Client: The target is a thioesterase thiol ester dehydrase-isomerase from Dikarya.

Target sequence: MTTQATAAAGSTSVYATHAHVQTHINHLLHASPVYGHFFANVSLHSASPGRVVVHLPIERCHLNSKGSLHGAVSATLVDFMGGLAIAAYDSRDHTGVSTDMHVSFLGGAKEGETLEVEGRVDRCGGTLAYTSVVVRKLDGEKGEGRGDVVSMGSHTKFVKQR

Starting minibinder: GKFKPFDYTAKFKPSMSAAEKEREVKAVGKKLREYAEEQKDLPPGFRLNDESIRSMLAEIRRALRENPKTPVDAKIKIN

This is the structural model for those sequences.
Amino acid sequence: MTTQATAAAGSTSVYATHAHVQTHINHLLHASPVYGHFFANVSLHSASPGRVVVHLPIERCHLNSKGSLHGAVSATLVDFMGGLAIAAYDSRDHTGVSTDMHVSFLGGAKEGETLEVEGRVDRCGGTLAYTSVVVRKLDGEKGEGRGDVVSMGSHTKFVKQR
Amino acid sequence: GKFKPFDYTAKFKPSMSAAEKEREVKAVGKKLREYAEEQKDLPPGFRLNDESIRSMLAEIRRALRENPKTPVDAKIKIN
Repeated sequence: MTTQATAAAGSTSVYATHAHVQTHINHLLHASPVYGHFFANVSLHSASPGRVVVHLPIERCHLNSKGSLHGAVSATLVDFMGGLAIAAYDSRDHTGVSTDMHVSFLGGAKEGETLEVEGRVDRCGGTLAYTSVVVRKLDGEKGEGRGDVVSMGSHTKFVKQR
Repeated sequence: GKFKPFDYTAKFKPSMSAAEKEREVKAVGKKLREYAEEQKDLPPGFRLNDESIRSMLAEIRRALRENPKTPVDAKIKIN
């Protein structure tokens, strides 16, 4: 009777994906000076299993010597978003270690503009997770997911736990 | 810091009416808005906005819709 009642009472537990991803962001901003420096003003726009969208206002610390978005910031976003997408995939705590990243730089962005950055899990098995990241300029006239692409990348992580 | 974790589980029984379930969902929303207000002085990366709260409530509503005959424990944890 106790086992039956306990099983019935706890038969479905649902974790808020958004809350879990926010927890992961909080940890990364606190634990990593690189992420804390570049992404203190990030905001979590949406999260669902395997997909995360953040907004990042471009500030002086993000600019190269020409006053455009630094390529290193794009690369760090590809790094950052891969882990977030994996955390969102099944609400796991540990997202593993990077094995590969690729970044393409398609356009620029300026101080005062806001980036809309989407990370997605393309495939997540027991050993490897494959993610994609797209960095766009947020365009209020065009709507979500419609802004000009600034950079894009792929990010593979080794996720097997021991 | 002023950072404070949020850890709350809303429990929904199958015996609850749709109105009772929605009232409880709205109560969770109120708790989250109060939490967000307490954290308003933190950098944006650590805060909840209204869209985040709506997203979490939508997740709970979906879980209730998909599990009408079983108890649902909706767990929200922000550390």

Consultant: Every structure and binding outcome here is predicted by computation, not measured.

Client: What does P43L+E59P do? Binder P43 grazes target A40, while E59, in helix 2, rests against target A16 and T17 and hydrogen-bonds to the backbone of T17 and H18.

Consultant: It is predicted to bind far worse than the starting design, which remains the parent. No reliable pose emerges. Proline cannot make glutamate's hydrogen bonds and probably distorts the helix, though P43L may contribute.

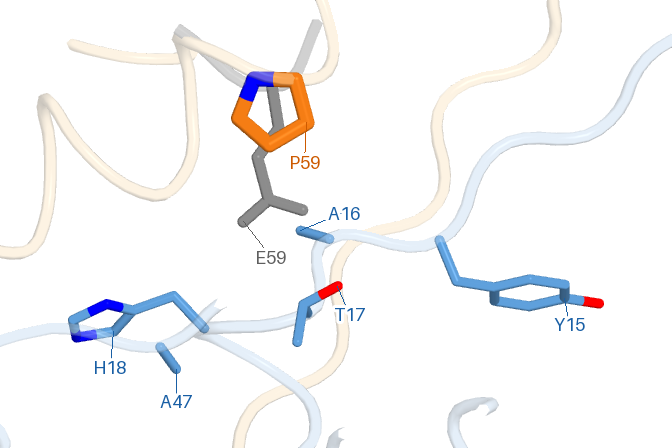
E59P overlaid on the parent's pose near target A16, T17 and H18, with the old side chain gray, the new one orange and target residues blue. Each close-up shows one of several predicted models, with close polar atoms joined by dashes; a bond that most other predictions lack is treated as absent in the text.

Client: And K75L+I78S+N79H? Binder K75 pairs backbones with target V14 and A16 and touches Y15. I78 meets target A19, and N79's backbone hydrogen-bonds to target T23 and N26.

Consultant: A large predicted loss, with no dependable placement. Backbone bonds could in principle survive these edits, so lost side-chain packing or altered folding may be responsible.

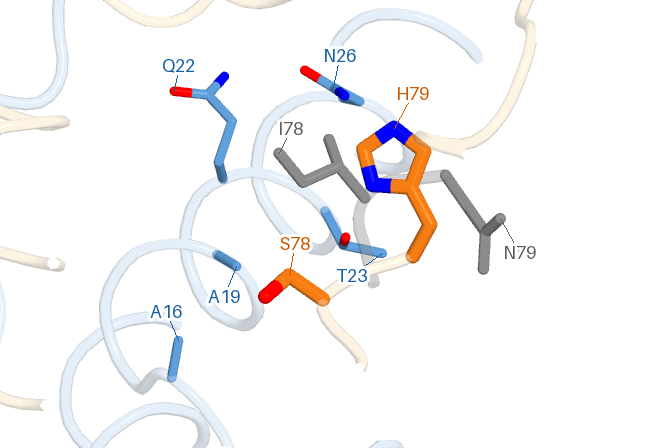
I78S+N79H overlaid on the parent's pose near target A19, T23 and N26.

Client: What about S52D+M56A+K75F? Binder S52, in helix 2, hydrogen-bonds to target H18 and the L44 backbone. M56 lies against target H18 and A19, and K75 against target Y15.

Consultant: This is expected to reduce affinity sharply, and the pose is uncertain. Adding charge and removing packing around target H18 could both hurt, but neither is separated from K75F.

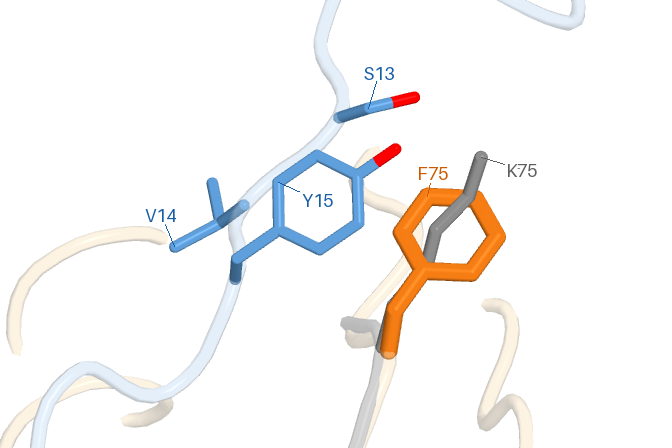
K75F overlaid on the parent's pose near target S13, V14 and Y15.

Client: How does F46M+N67R fare? Both sit in binder loops, F46 against target N26 and L29, and N67 against target T12.

Consultant: It is predicted to bind better and becomes the parent. M46 keeps target N26, while R67 hydrogen-bonds to target T3 and touches T12 and V14. Binder E59 gains a bond to the target's M1 backbone, and binder F3 loosens from target N26. Arginine's reach plausibly helps, though neither edit is tested alone.

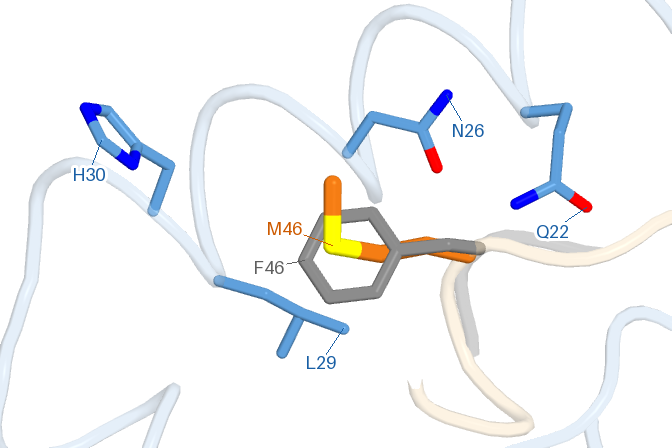
F46M near target Q22, N26, L29 and H30.

Client: And G45S+E51N? The loop backbone at binder G45 hydrogen-bonds to target Q22 and A40. E51, in helix 2, bonds to target H45.

Consultant: This variant is inferior by the score. S45 adds contact with target V42, and N51 bonds to both the side chain and backbone of target H45. However, binder M46 loses target N26, and binder E59 loses target M1. The local gains may come at the expense of fit elsewhere.

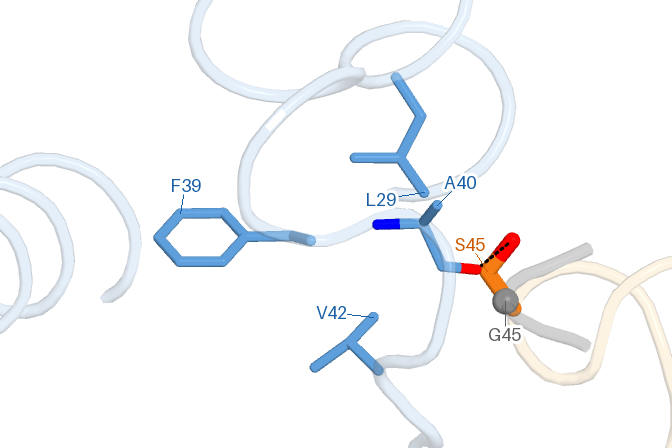
G45S near target L29, F39, A40 and V42.

Client: What happens with S52Y+P71N? Binder S52 bonds to target H18, while loop residue P71 touches target S11 and pairs backbones with T12.

Consultant: The pair is predicted to destabilize the complex greatly, leaving no trustworthy pose. Tyrosine may be too bulky beside target H18, and losing proline may loosen the approach to the binder's strand 2.

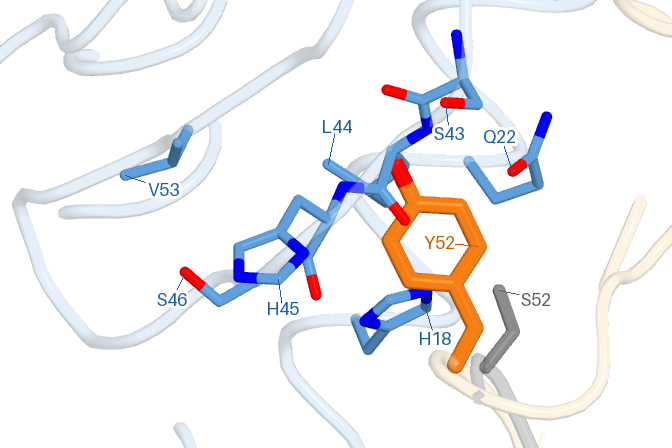
S52Y overlaid on the parent's pose near target H18, L44 and H45.

Client: What of F6L+E51S+D73E? Binder F6, in strand 1, has no lasting target contact. E51 bonds to target H45, and D73, in strand 2, pairs backbones with target T12 and V14.

Consultant: The predicted loss is large. E73 keeps the pairing, S51 bonds to target H45, and L6 stays off the interface. Binder E59 loses target M1, and R67 loses its bond to target T3. These shifts hardly explain so large a drop; F6L might disturb the binder's own fold.

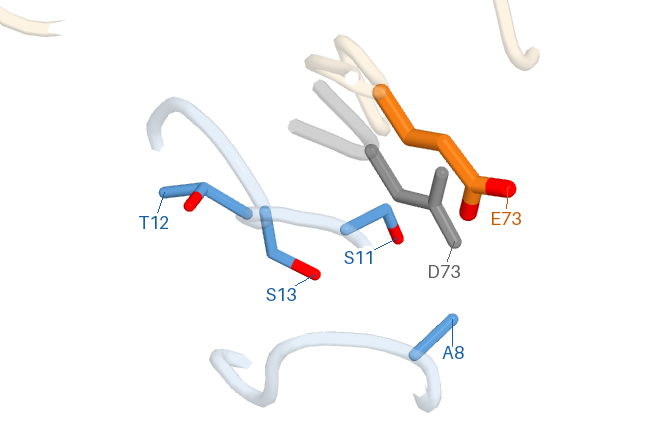
D73E near target S11, T12 and S13.

Client: And the loop edits F3R+P44A+N49T? Binder F3 only brushes target N26, P44 rests on target N41, and N49 has no consistent target partner.

Consultant: They are expected to enhance affinity, and all three carry forward. R3 settles against target N26, A44 retains target N41, and T49 remains unengaged. Binder M46 now also reaches target L29 and H30. Removing proline may let that loop seat more closely, but the credit cannot be divided.

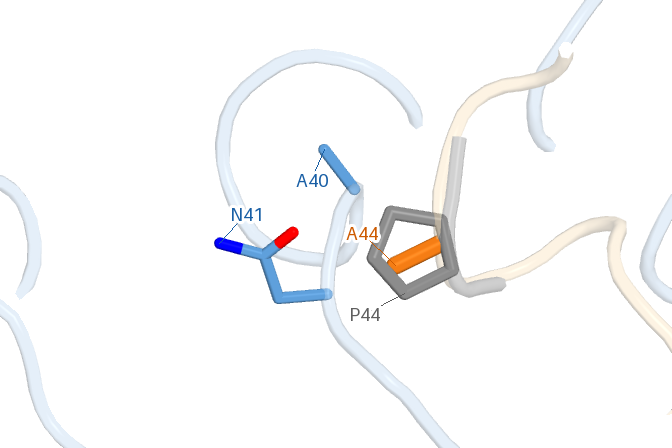
P44A near target A40 and N41.

Client: What does K26A+E34A do? Both lie in the binder's helix 1, without persistent target contact.

Consultant: Predicted binding is essentially unchanged, so the parent stays. The alanines make no lasting contact either, which suggests these positions matter little to recognition.

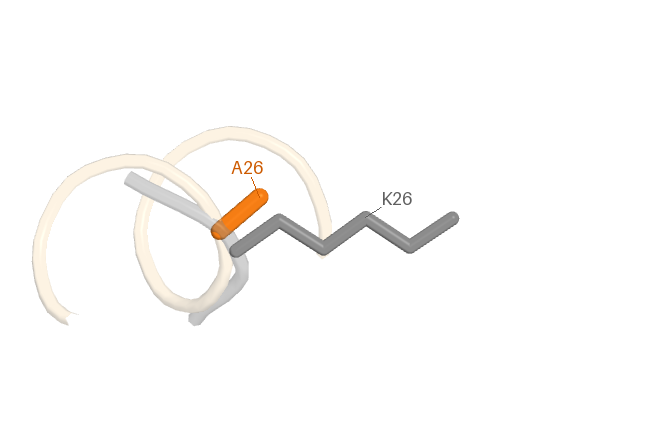
K26A, with no target residue near enough to draw.

Client: How about E51S+R67N? Binder E51 lies against target H45 and bonds to it. R67 bonds to target T3 and touches T12.

Consultant: It is predicted to bind worse. N67 keeps target T12 but loses T3. S51 hydrogen-bonds to target H45, including its backbone, but no longer packs there. New hydrogen bonds also appear elsewhere, so the longer side chains' reach seems worth more than added bonds.

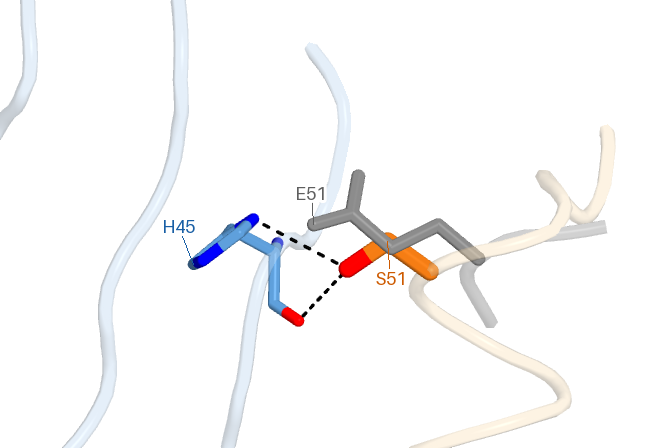
E51S beside target H45.

Client: And M56V+I78R? Both binder residues touch target A19, and M56 also meets target H18.

Consultant: Far inferior by the score, with no settled pose. The originals probably form a nonpolar patch over target A19. Valine shortens one side of it and suits helices less well, while arginine brings charge to the other.

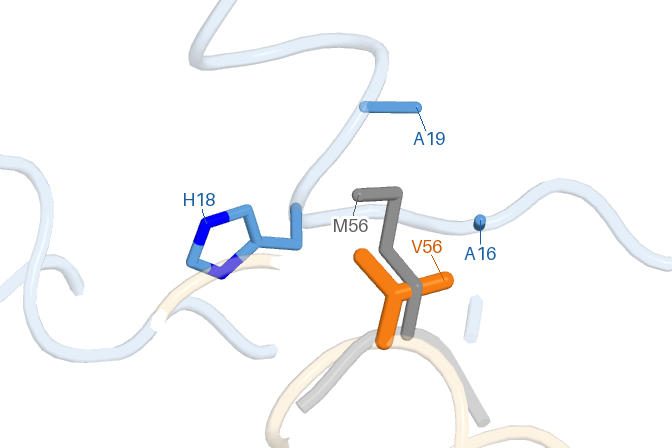
M56V overlaid on the parent's pose near target A16, H18 and A19.

Client: What about R3P+E51K? Binder R3 rests on target N26, and E51 both packs and hydrogen-bonds with target H45.

Consultant: A predicted gain, making this the parent. P3 keeps target N26, and binder K2 gains target H30. K51 lies against target H45 without a hydrogen bond, and binder S55 loses its bond to target H18. Lysine's long chain may be all that site needs, while proline may steady the binder's N-terminus. Either could account for the gain.

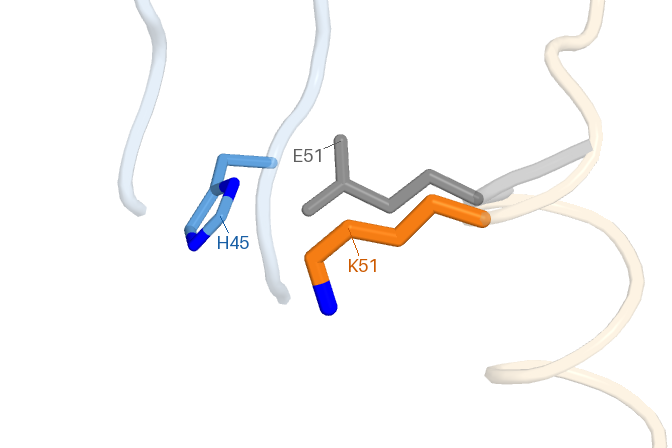
E51K beside target H45.

Client: How does G1S+E59Y fare? Binder G1 skims target H30. E59 touches target M1, A16 and T17 and bonds to the T17 and H18 backbone.

Consultant: It is predicted to bind much worse, and cannot be placed reliably. Glutamate probably caps the start of the target helix, accepting hydrogen bonds from exposed backbone NH groups. Tyrosine would imitate that poorly, although G1S is not ruled out.

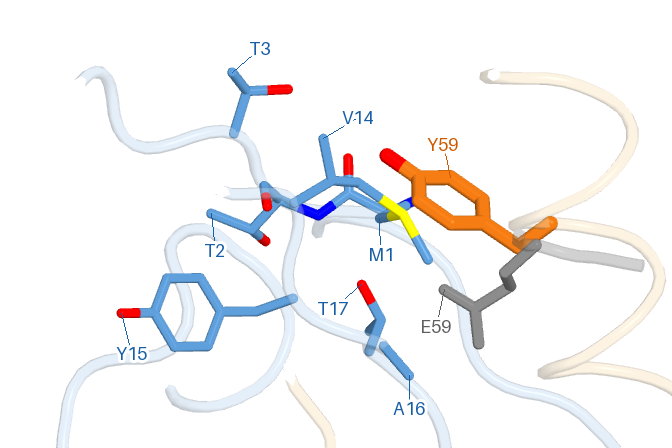
E59Y overlaid on the parent's pose near target M1, A16 and T17.

Client: And P71K+D73V? Binder P71 touches target S11, and D73 hydrogen-bonds to it. Both pair backbones with target T12, and D73 also with V14.

Consultant: Expect reduced affinity. The pairing survives, and K71 extends it to target G10, but V73 cannot keep the bond to target S11. Binder E59, R67 and K75 also lose interactions with target M1, T3 and S13, respectively. Backbone pairing alone apparently does not preserve the surrounding fit.

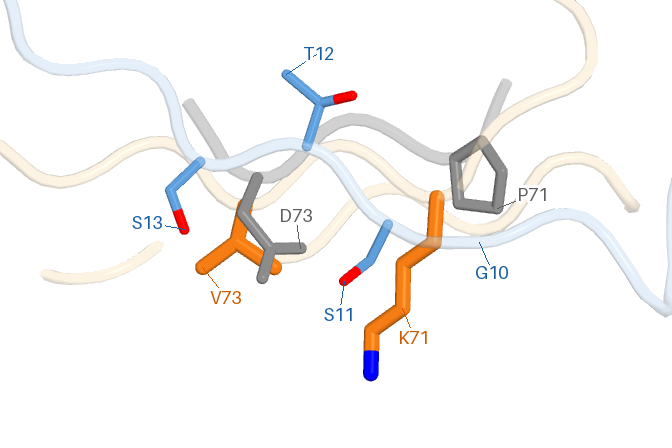
P71K+D73V near target G10, S11, T12 and S13.

Client: What happens with P43I+E59T+A74M? Binder P43 and A74 lightly touch target A40 and V14, respectively, and E59 holds the target's T17 and H18 backbone.

Consultant: This is predicted to destabilize the complex severely, and no clear pose results. Threonine is probably too short for the cap, though added bulk at binder position 74 could also interfere.

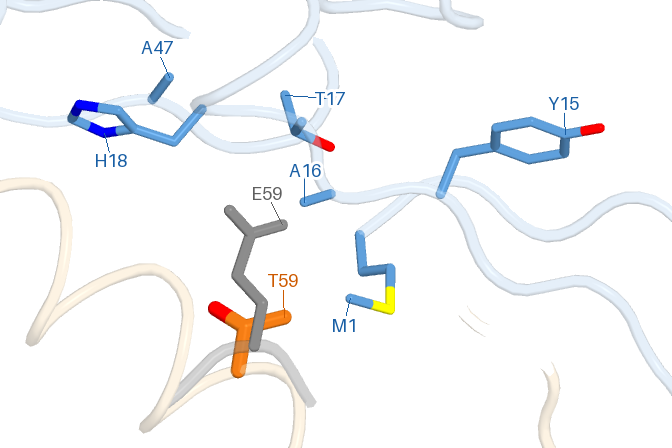
E59T overlaid on the parent's pose near target A16, T17 and H18.

Client: What of E59W+I78V? Binder E59 makes those same backbone bonds, and I78 covers target A19.

Consultant: A steep predicted loss, without a credible pose. Tryptophan's side chain cannot accept glutamate's hydrogen bonds, and valine may cover target A19 less fully.

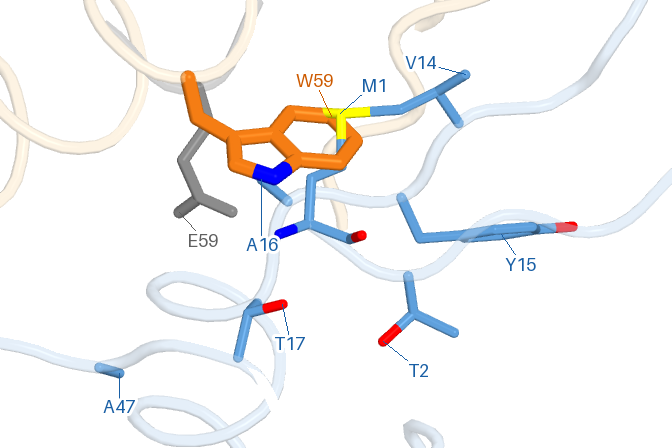
E59W overlaid on the parent's pose near target M1, A16 and T17.

Client: And M46G+L48V? In the binder's loop, M46 spans target N26, L29 and H30, while L48 leans on target Q22.

Consultant: The variant is far inferior by the score. G46 only grazes target Q22 and N26, V48 has no stable contact, and binder K2 loses target H30. The smaller residues likely leave this face of the target helix uncovered, and glycine may slacken the loop.

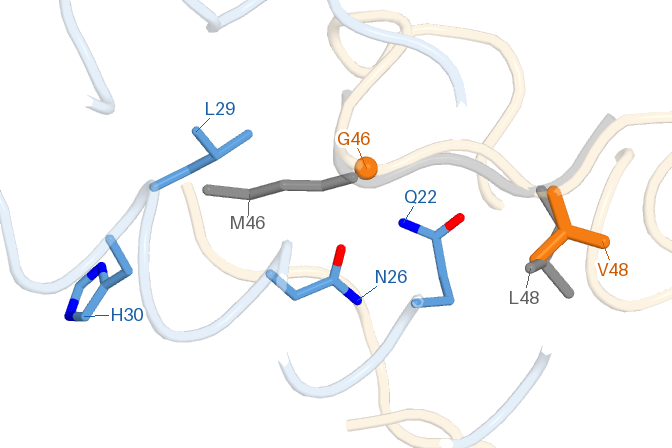
M46G+L48V near target Q22, N26, L29 and H30.

Client: How about G1D+E59N? Binder G1 brushes target H30, and E59 bonds to the target's T17 and H18 backbone.

Consultant: It is expected to reduce affinity greatly, and the pose is unresolved. Asparagine can accept hydrogen bonds but is shorter and neutral, so length and charge may both matter. G1D could contribute too.

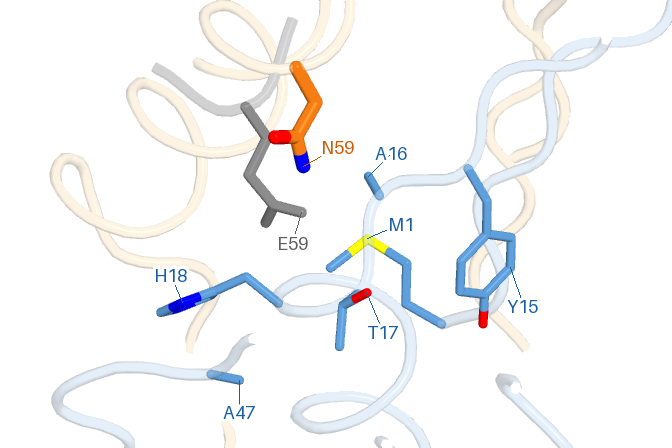
E59N near target M1, A16, T17 and H18.

Client: Which design is best overall?

Consultant: The parent produced by R3P+E51K. Relative to the start it carries F3P+P44A+F46M+N49T+E51K+N67R, and it is predicted to bind far better, with a confidently modelled interface.

Final sequence: GKPKPFDYTAKFKPSMSAAEKEREVKAVGKKLREYAEEQKDLPAGMRLTDKSIRSMLAEIRRALRERPKTPVDAKIKIN

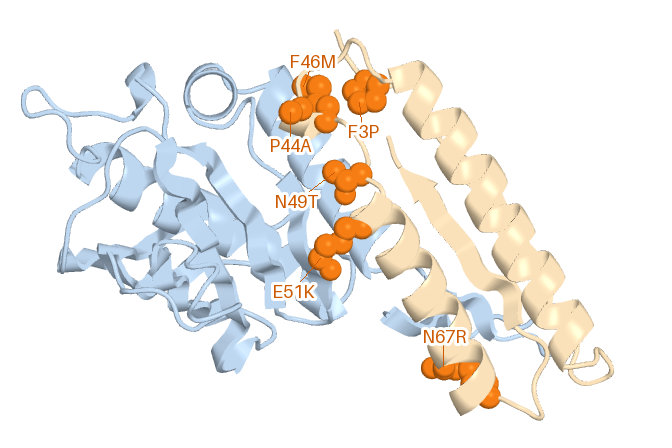
The whole final complex, with the target pale blue, the binder pale orange and side chains that differ from the start as orange spheres.

Client: What does this target want from a binder?

Consultant: The predictions favor glutamate at binder position 59, facing the backbone of target T17 and H18. Nearby they favor a small polar S52 at target H18, and nonpolar M56 and I78 over target A19. Binder P71, D73 and K75 pair with the target backbone from T12 to A16, with D73 also bonding to target S11.

Along the target helix from Q22 to H30, they favor binder G45 followed by substantial nonpolar side chains, M46 and L48. At the edges, long side chains fare well: binder K51 against target H45, and R67 reaching target T3. Binder P3, A44 and T49 accompany predicted gains.

They disfavor replacing binder E59, putting bulk or charge at 52, shrinking 46, 48 or 56, making 78 polar, and using short polar residues at 51. Because edits always come in groups, each preference is an inference. Extra hydrogen bonds alone do not ensure a predicted gain when existing packing is lost.